The binder covered a surface of the target, an antibiotic biosynthesis monooxygenase from Aliikangiella, formed by a helix, the neighboring strand and nearby loops. It was a 68-residue minibinder that met this surface with its own strands and loops. All structures and effects on binding described here were computed, and are best taken as plausible estimates rather than measurements.

Target sequence: MIRVIIERQINDGCFHDYLDLIRRARKQATAIDGFIAGELLHEKSNENHAVIISSWENCESWESWLNSEERKAVMSDMRPLLENDEKITVLESSQLLS

Starting binder: GYEIRVYLFRTKLGYVNVMAERVDENGRSLEVVDEGAEKIESEEDFERLVKRLEEKFGIEIDPDEENQ

Predicted starting complex, target first:
């Protein structure tokens, strides 16, 4: 199991359009083999700093979503709502014995 | 006005992702009011999840409808 953190800075006034796109993306991502869970968060003191923490079975499952036409379409609609490019961080367990 | 819509997304690994949103009269998302995922191992466990959500938000959920 891996974690993927996505950070986005949303333009002022774009929050509700962003939420609609996140709901669409969640529906589509759950159809990918290996998707486990997603959570939408924002920085307490900066509501436009949005963070997604997601869980995937493995890197291959995440890459299937990342490179999918469905994600590309969502990101095309989302890009005008963002100040800059999203930051993606892929994390794995720090387990010593596996 | 607004209403609460609850979306249940079943994954192939047996996790059910929940997203509860407050929406406006046009169905646009105003706010995510609850979010989580639970591993569901039986249809009985799924039905219990749905009932908890119905009680929490005071609504009726159709588990076969993804855009409620």
């Amino acid at each position: 199991m891996i974690r993927v953190i996505i950070e986005r800075q949303i333009n002022d006034g774009c929050f509700h359009d962003y939420l609609d796109l996140i709901r669409r993306a969640r529906k589509q991502a759950t159809a990918i083999d290996g998707f486990i869970a997603g959570e939408l968060l924002h920085e307490k003191s900066n509501e436009n700093h949005a963070v997604i923490i997601s869980s995937w079975e493995n890197c291959e499952s995440w890459e299937s979503w990342l490179n999918s036409e469905e994600r590309k379409a969502v990101m095309s609609d989302m890009r005008p709502l963002l100040e800059n490019d999203e930051k993606i961080t892929v994390l794995e367990s720090s387990q010593l014995l596996s | 006005g607004y209403e609460i819509r609850v979306y249940l997304f079943r994954t192939k690994l047996g996790y059910v992702n929940v997203m509860a949103e407050r929406v406006d009269e046009n169905g646009r998302s105003l706010e995510v009011v609850d979010e989580g995922a639970e591993k569901i191992e039986s249809e009985e466990d799924f039905e219990r999840l749905v009932k908890r959500l119905e009680e929490k938000f005071g609504i009726e959920i159709d588990p076969d409808e993804e855009n409620q």

Mutations refer to the binder, and each round was built on and compared with the running best, initially the starting design.

## Round 1: Y15F+E35R

Y15F+E35R was predicted to impair binding and was dropped. Binder Tyr15 had rested against target Ile36, while binder Glu35 paired with target Arg26 and hydrogen-bonded to the target backbone at Leu40. The variant could not be placed reliably. Arginine might have been repelled by Arg26, but the loss of the tyrosine hydroxyl could also have contributed.

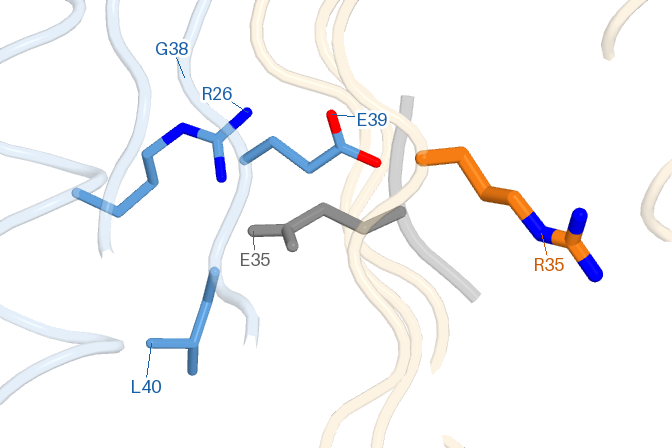
E35R with target Arg26, Gly38, Glu39 and Leu40; close-ups show the old side chain in gray, the new one in orange and target residues in blue. Dashes in these pictures mark polar contacts in a single prediction; the text goes by what most predictions agree on, which may be fewer bonds.

## Round 2: F9N+L13E

Predicted affinity was far lower with F9N+L13E, which was discarded. Binder Phe9 had lain across target Arg26, Lys27 and Thr30, and binder Leu13 against target Gly34, Ile36 and Glu57. No dependable complex emerged. Asparagine offers little nonpolar surface, and glutamate might repel Glu57, so either could have been responsible.

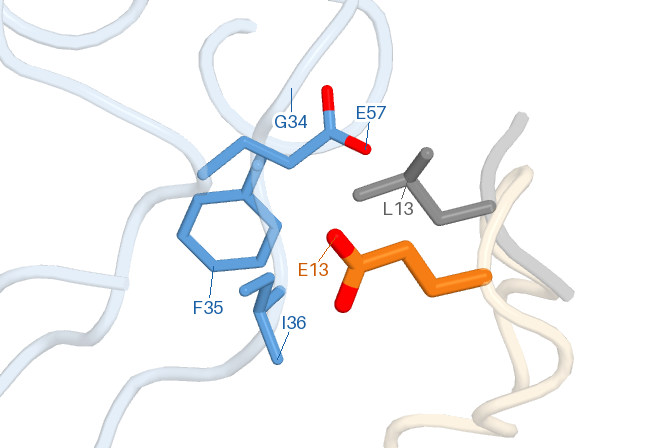
L13E with target Gly34, Phe35, Ile36 and Glu57.

## Round 3: M19F+E35D

M19F+E35D left predicted binding essentially unchanged and was not kept. On the binder's second strand, Phe19 touched target Ile22 and Arg23, where methionine had touched Arg23 and Arg26. Binder Asp35, though shorter than glutamate, preserved its interactions, including the salt bridge to target Arg26.

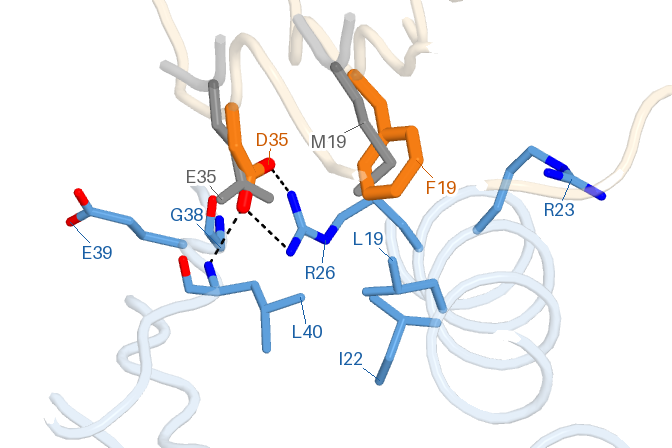
M19F+E35D with target Leu19, Ile22, Arg23, Arg26, Glu39 and Leu40.

## Round 4: E35Q

E35Q was predicted to improve binding and became the running best. On the binder's third strand, Gln35 gave up the salt bridge to target Arg26, kept the Glu39 contact and the hydrogen bond to the Leu40 backbone, and added packing against Leu40. A neutral amide may sit more comfortably beside acidic Glu39. Binder Lys12 also gained a hydrogen bond to the backbone of target Ala31.

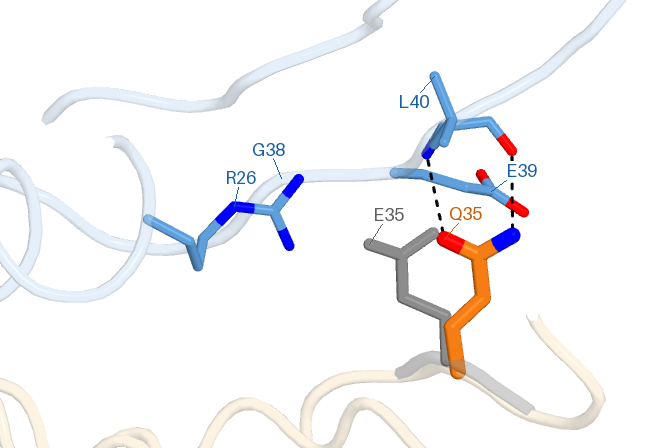
E35Q with target Arg26, Gly38, Glu39 and Leu40.

## Round 5: V23R

Predicted affinity stayed about level with V23R, which was set aside. Binder Val23, on the second strand, had no persistent target contact. Arginine brought a like charge near the target's own Arg23, and several contacts shifted elsewhere, with no evident net cost.

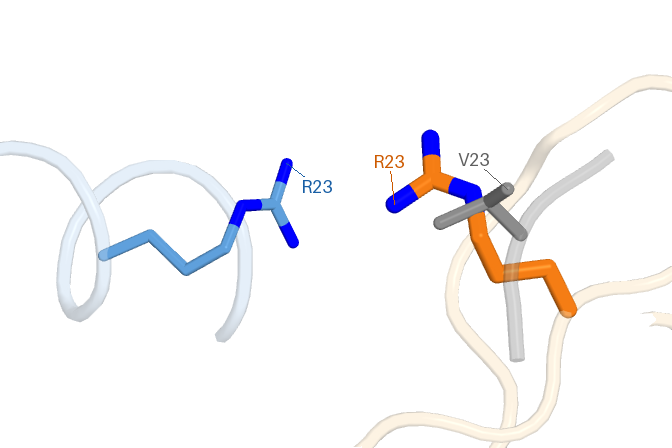
V23R with target Arg23.

## Round 6: A37T

With A37T, predicted binding was stronger, and this design became the running best. The binder's Ala37, on the third strand, had only grazed the target's Ala37, whereas threonine fitted against it. The larger, branched side chain probably filled a small gap. Elsewhere, binder Lys12 and Arg28 gained packing against target Ala31 and His16, respectively, while binder Phe9 lost target Thr30.

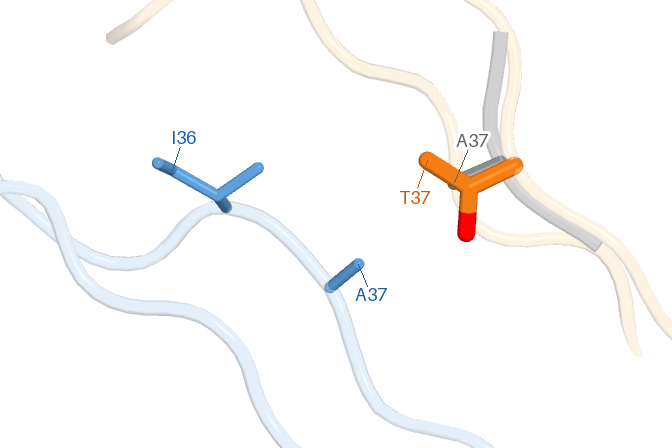
A37T with target Ile36 and Ala37.

## Round 7: F9Q+K12E

F9Q+K12E was expected to be a much weaker binder and was dropped. Binder Phe9 had covered target Arg23, Arg26 and Lys27, and binder Lys12 had formed a salt bridge with target Asp33. The variant's placement was uncertain. Removing the ring and setting an acid beside Asp33 were both plausible causes.

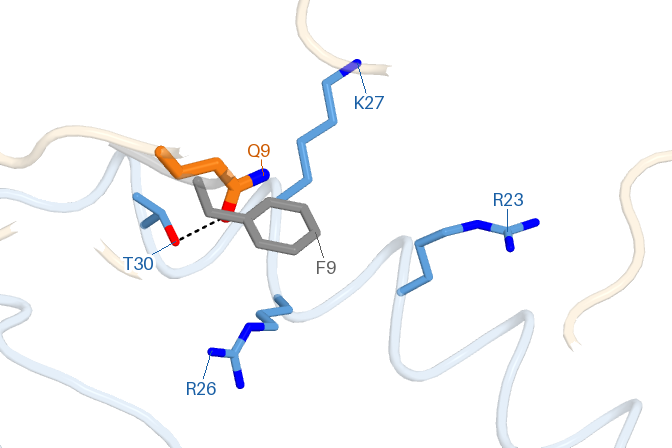
F9Q with target Arg23, Arg26, Lys27 and Thr30.

## Round 8: T11V+S29K

T11V+S29K was predicted to impair binding severely and was discarded. Binder Thr11 had touched target Phe35, while binder Ser29, in a loop, lay against target Leu19 and hydrogen-bonded to His16, Asp20 and Arg23. No reliable binding mode was found. Lysine may have been too long for this site, although valine's lack of a hydroxyl could also have mattered.

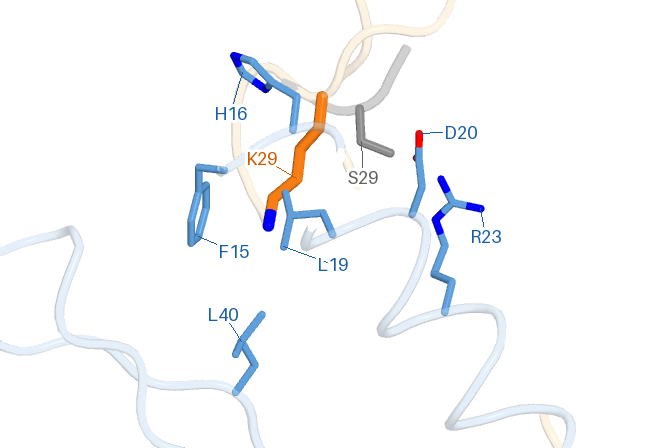
S29K, laid onto the earlier design's pose, with target His16, Leu19, Asp20 and Arg23.

## Round 9: Q68H

Q68H made no appreciable difference to predicted binding and was not retained. Neither glutamine nor histidine at the binder's C-terminus made lasting contact with the target.

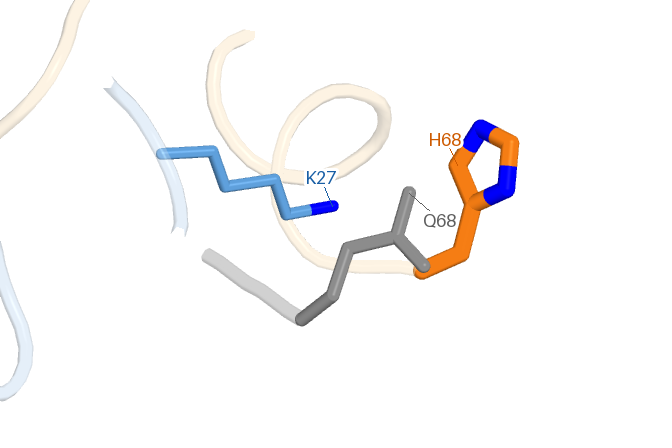
Q68H with target Lys27.

## Round 10: Y15L

Predicted affinity fell sharply with Y15L, so binder Tyr15 stayed. Leucine still touched target Ile36 from the second strand. Elsewhere, binder Lys12, Asn17 and Arg28 lost packing contacts while other residues gained some. These shifts did not readily explain so large a drop; tyrosine's broad ring, perhaps with its hydroxyl, may have helped seat the binder.

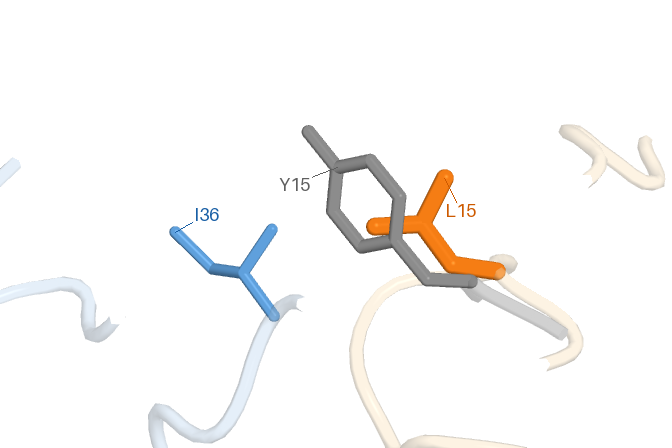
Y15L with target Ile36.

## Round 11: L13K+E31Y

Predicted binding was much the same with L13K+E31Y, which was set aside. Binder Lys13 gave up leucine's contacts with target Gly34 and Ile36, but reached Asp33 and formed a salt bridge with Glu57, possibly an even trade. Binder position 31 remained peripheral, brushing target Phe15 instead of Leu19.

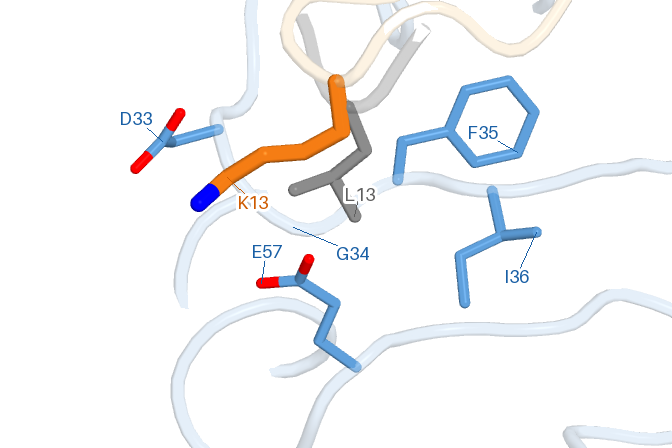
L13K with target Asp33, Gly34, Ile36 and Glu57.

## Round 12: S29T

S29T was predicted to weaken binding and was dropped. Binder Thr29 still touched target Leu19 and hydrogen-bonded to Asp20, but lacked serine's bonds to His16 and Arg23. Its extra methyl group may have crowded the loop where it met the target helix.

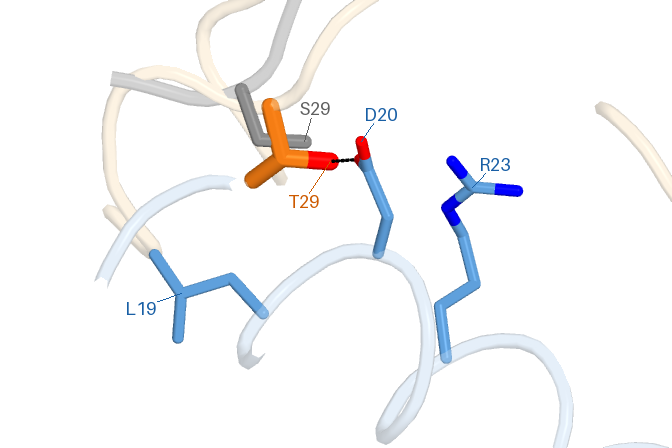
S29T with target Leu19, Asp20 and Arg23.

## Round 13: N17K

N17K gave a far lower predicted affinity and was discarded. From the second strand, binder Asn17 had nestled against target Phe35 and Ala37 and hydrogen-bonded to the backbone of Ile36 and Gly38. The variant could not be positioned with confidence. A short amide can both donate and accept hydrogen bonds along a strand edge, which a long, charged lysine presumably could not reproduce.

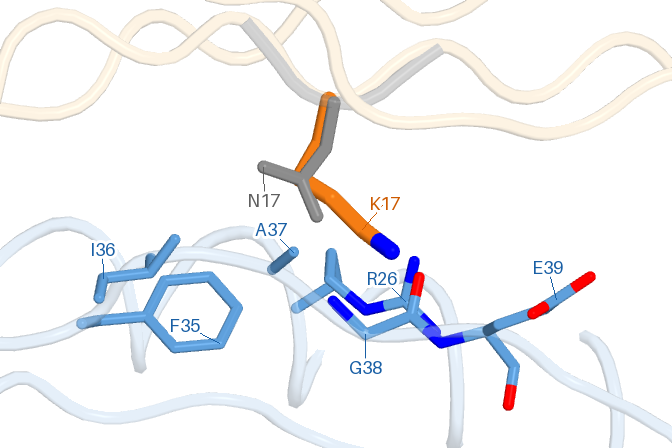
N17K, laid onto the earlier design's pose, with target Arg26, Phe35, Ile36, Ala37 and Gly38.

## Round 14: L13F+Q35Y

L13F+Q35Y was expected to be a far weaker binder and was not kept. Rings replaced binder Leu13, beside target Gly34, Ile36 and Glu57, and binder Gln35, which had bonded to the backbone of target Leu40. The resulting complex was poorly defined. Either ring might have been too bulky for its site.

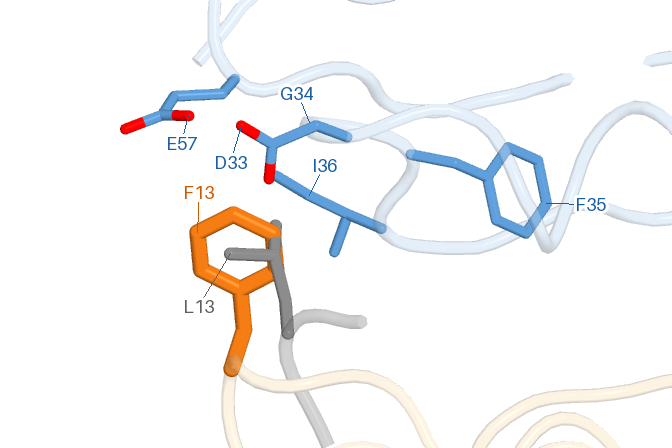
L13F with target Asp33, Gly34, Ile36 and Glu57.

## Round 15: R28A+S29A

R28A+S29A had little effect on predicted affinity and was set aside. Binder Ala28 only skimmed target His16, against which arginine had rested. Binder Ala29 kept the contact with target Leu19 but lost serine's hydrogen bonds. Those bonds therefore seemed dispensable, suggesting that size mattered more here than a hydroxyl.

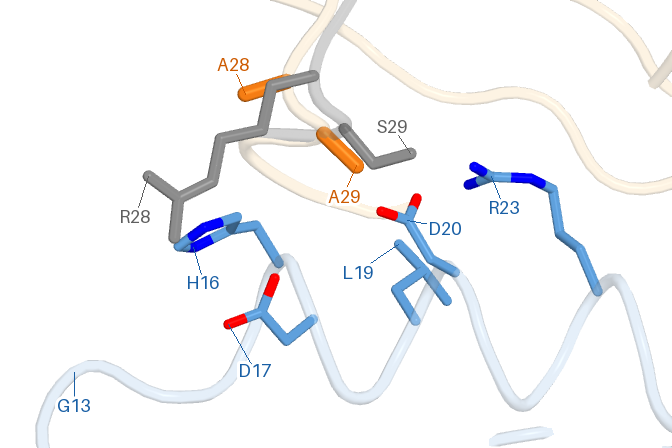
R28A+S29A with target His16, Asp17, Leu19, Asp20 and Arg23.

## Round 16: E21M+S29A

E21M+S29A was predicted to improve binding and became the running best. On the second strand, binder Met21 exchanged glutamate's salt bridge with target Arg23 for packing against both Leu19 and Arg23. Binder Ala29 touched target Leu19 and hydrogen-bonded to Asp20 through its backbone. Target Arg23 gained hydrogen bonds from binder Tyr7 and the backbone of binder Gly27. Better nonpolar cover of Leu19 may explain the gain, but neither mutation was tested alone.

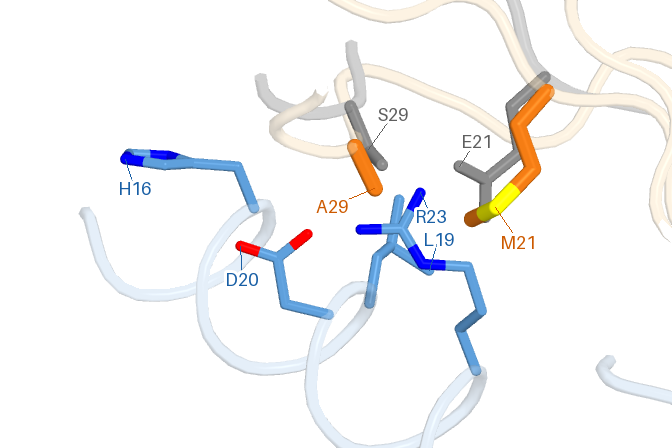
E21M+S29A with target His16, Leu19, Asp20 and Arg23.

## Round 17: G36A

With G36A, predicted binding held steady, and the mutation was not adopted. Although its neighbors on the binder's third strand engaged the target, position 36 made no consistent contact as glycine or alanine.

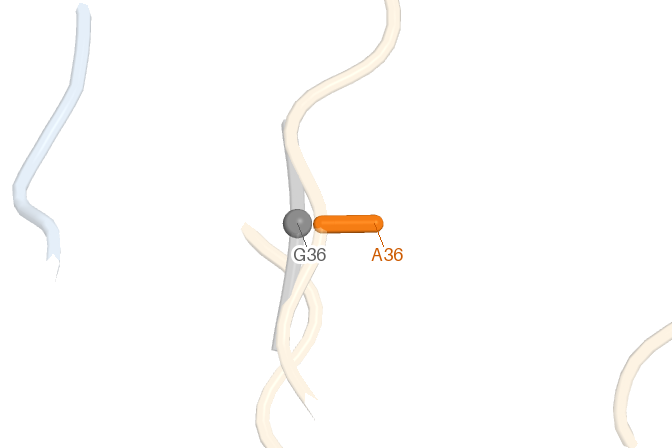
G36A, with no target residue close enough to be drawn.

## Round 18: D34Y

D34Y neither raised nor lowered predicted affinity appreciably and was not kept. Neither side chain engaged the target from this third-strand position. Binder Asn17 lost contact with target Phe35, and binder Met21 with target Leu19, without apparent penalty.

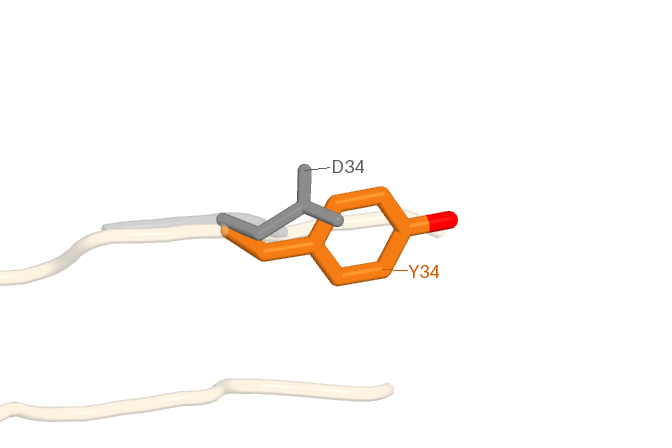
D34Y, with no target residue close enough to be drawn.

## Round 19: K12T+Q35A

Predicted binding was much weaker with K12T+Q35A, which was dropped. Binder Thr12 hydrogen-bonded to target Asp33 but lacked lysine's packing against Ala31 and Asp33. Binder Ala35 lost glutamine's hold on target Glu39 and Leu40, and binder Leu13 and Asn17 also shed contacts. Shortening either side chain could have loosened the interface.

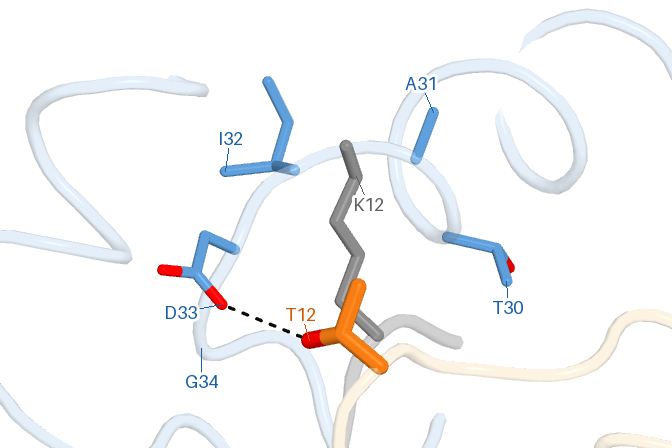
K12T with target Thr30, Ala31, Ile32, Asp33 and Gly34.

## Final design and what the predictions favor

The best design overall was that of round 16, carrying E21M+S29A+E35Q+A37T. Its interface was modelled with confidence, and its predicted binding was far stronger than that of the starting design.

Final binder: GYEIRVYLFRTKLGYVNVMAMRVDENGRALEVVDQGTEKIESEEDFERLVKRLEEKFGIEIDPDEENQ

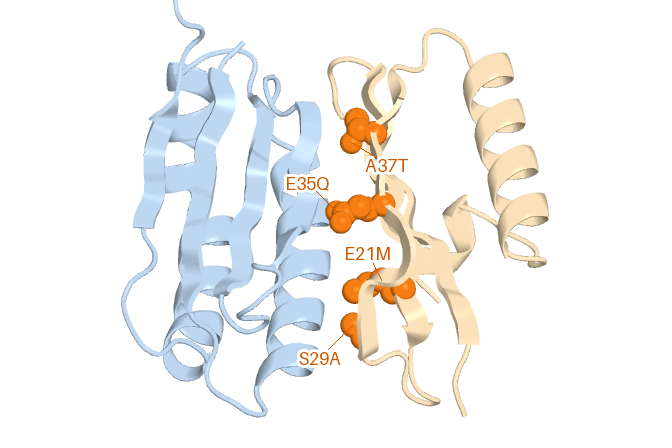
The whole final complex, with the target in pale blue, the binder in pale orange and side chains that differ from the start as orange spheres.

Along the target strand, the predictions favored amides that hydrogen-bond to exposed backbone: binder Asn17 at Ile36 and Gly38, and binder Gln35 at Leu40. They also favored binder Tyr15 against target Ile36 and binder Thr37 against target Ala37.

On the target helix, they favored nonpolar cover of Leu19 and of the long stems of Arg23, Arg26 and Lys27, supplied by binder Tyr7, Phe9, Met21 and a small residue at position 29. Salt bridges from binder positions 21 and 35 were expendable. Near target Asp33 and Glu57, the favored designs kept binder Lys12 and Leu13, with lysine tolerated at 13. Mutations at binder positions 23, 34, 36 and 68 offered no predicted gain.

The clearest binder substitutions to avoid were leucine at 15, lysine at 17 and threonine at 29. On the less certain evidence of paired mutations, the predictions also disfavored polar replacements for Phe9, acids at 12 or 13, threonine at 12, phenylalanine at 13 or 15, valine at 11, lysine at 29, and arginine, tyrosine or alanine at 35.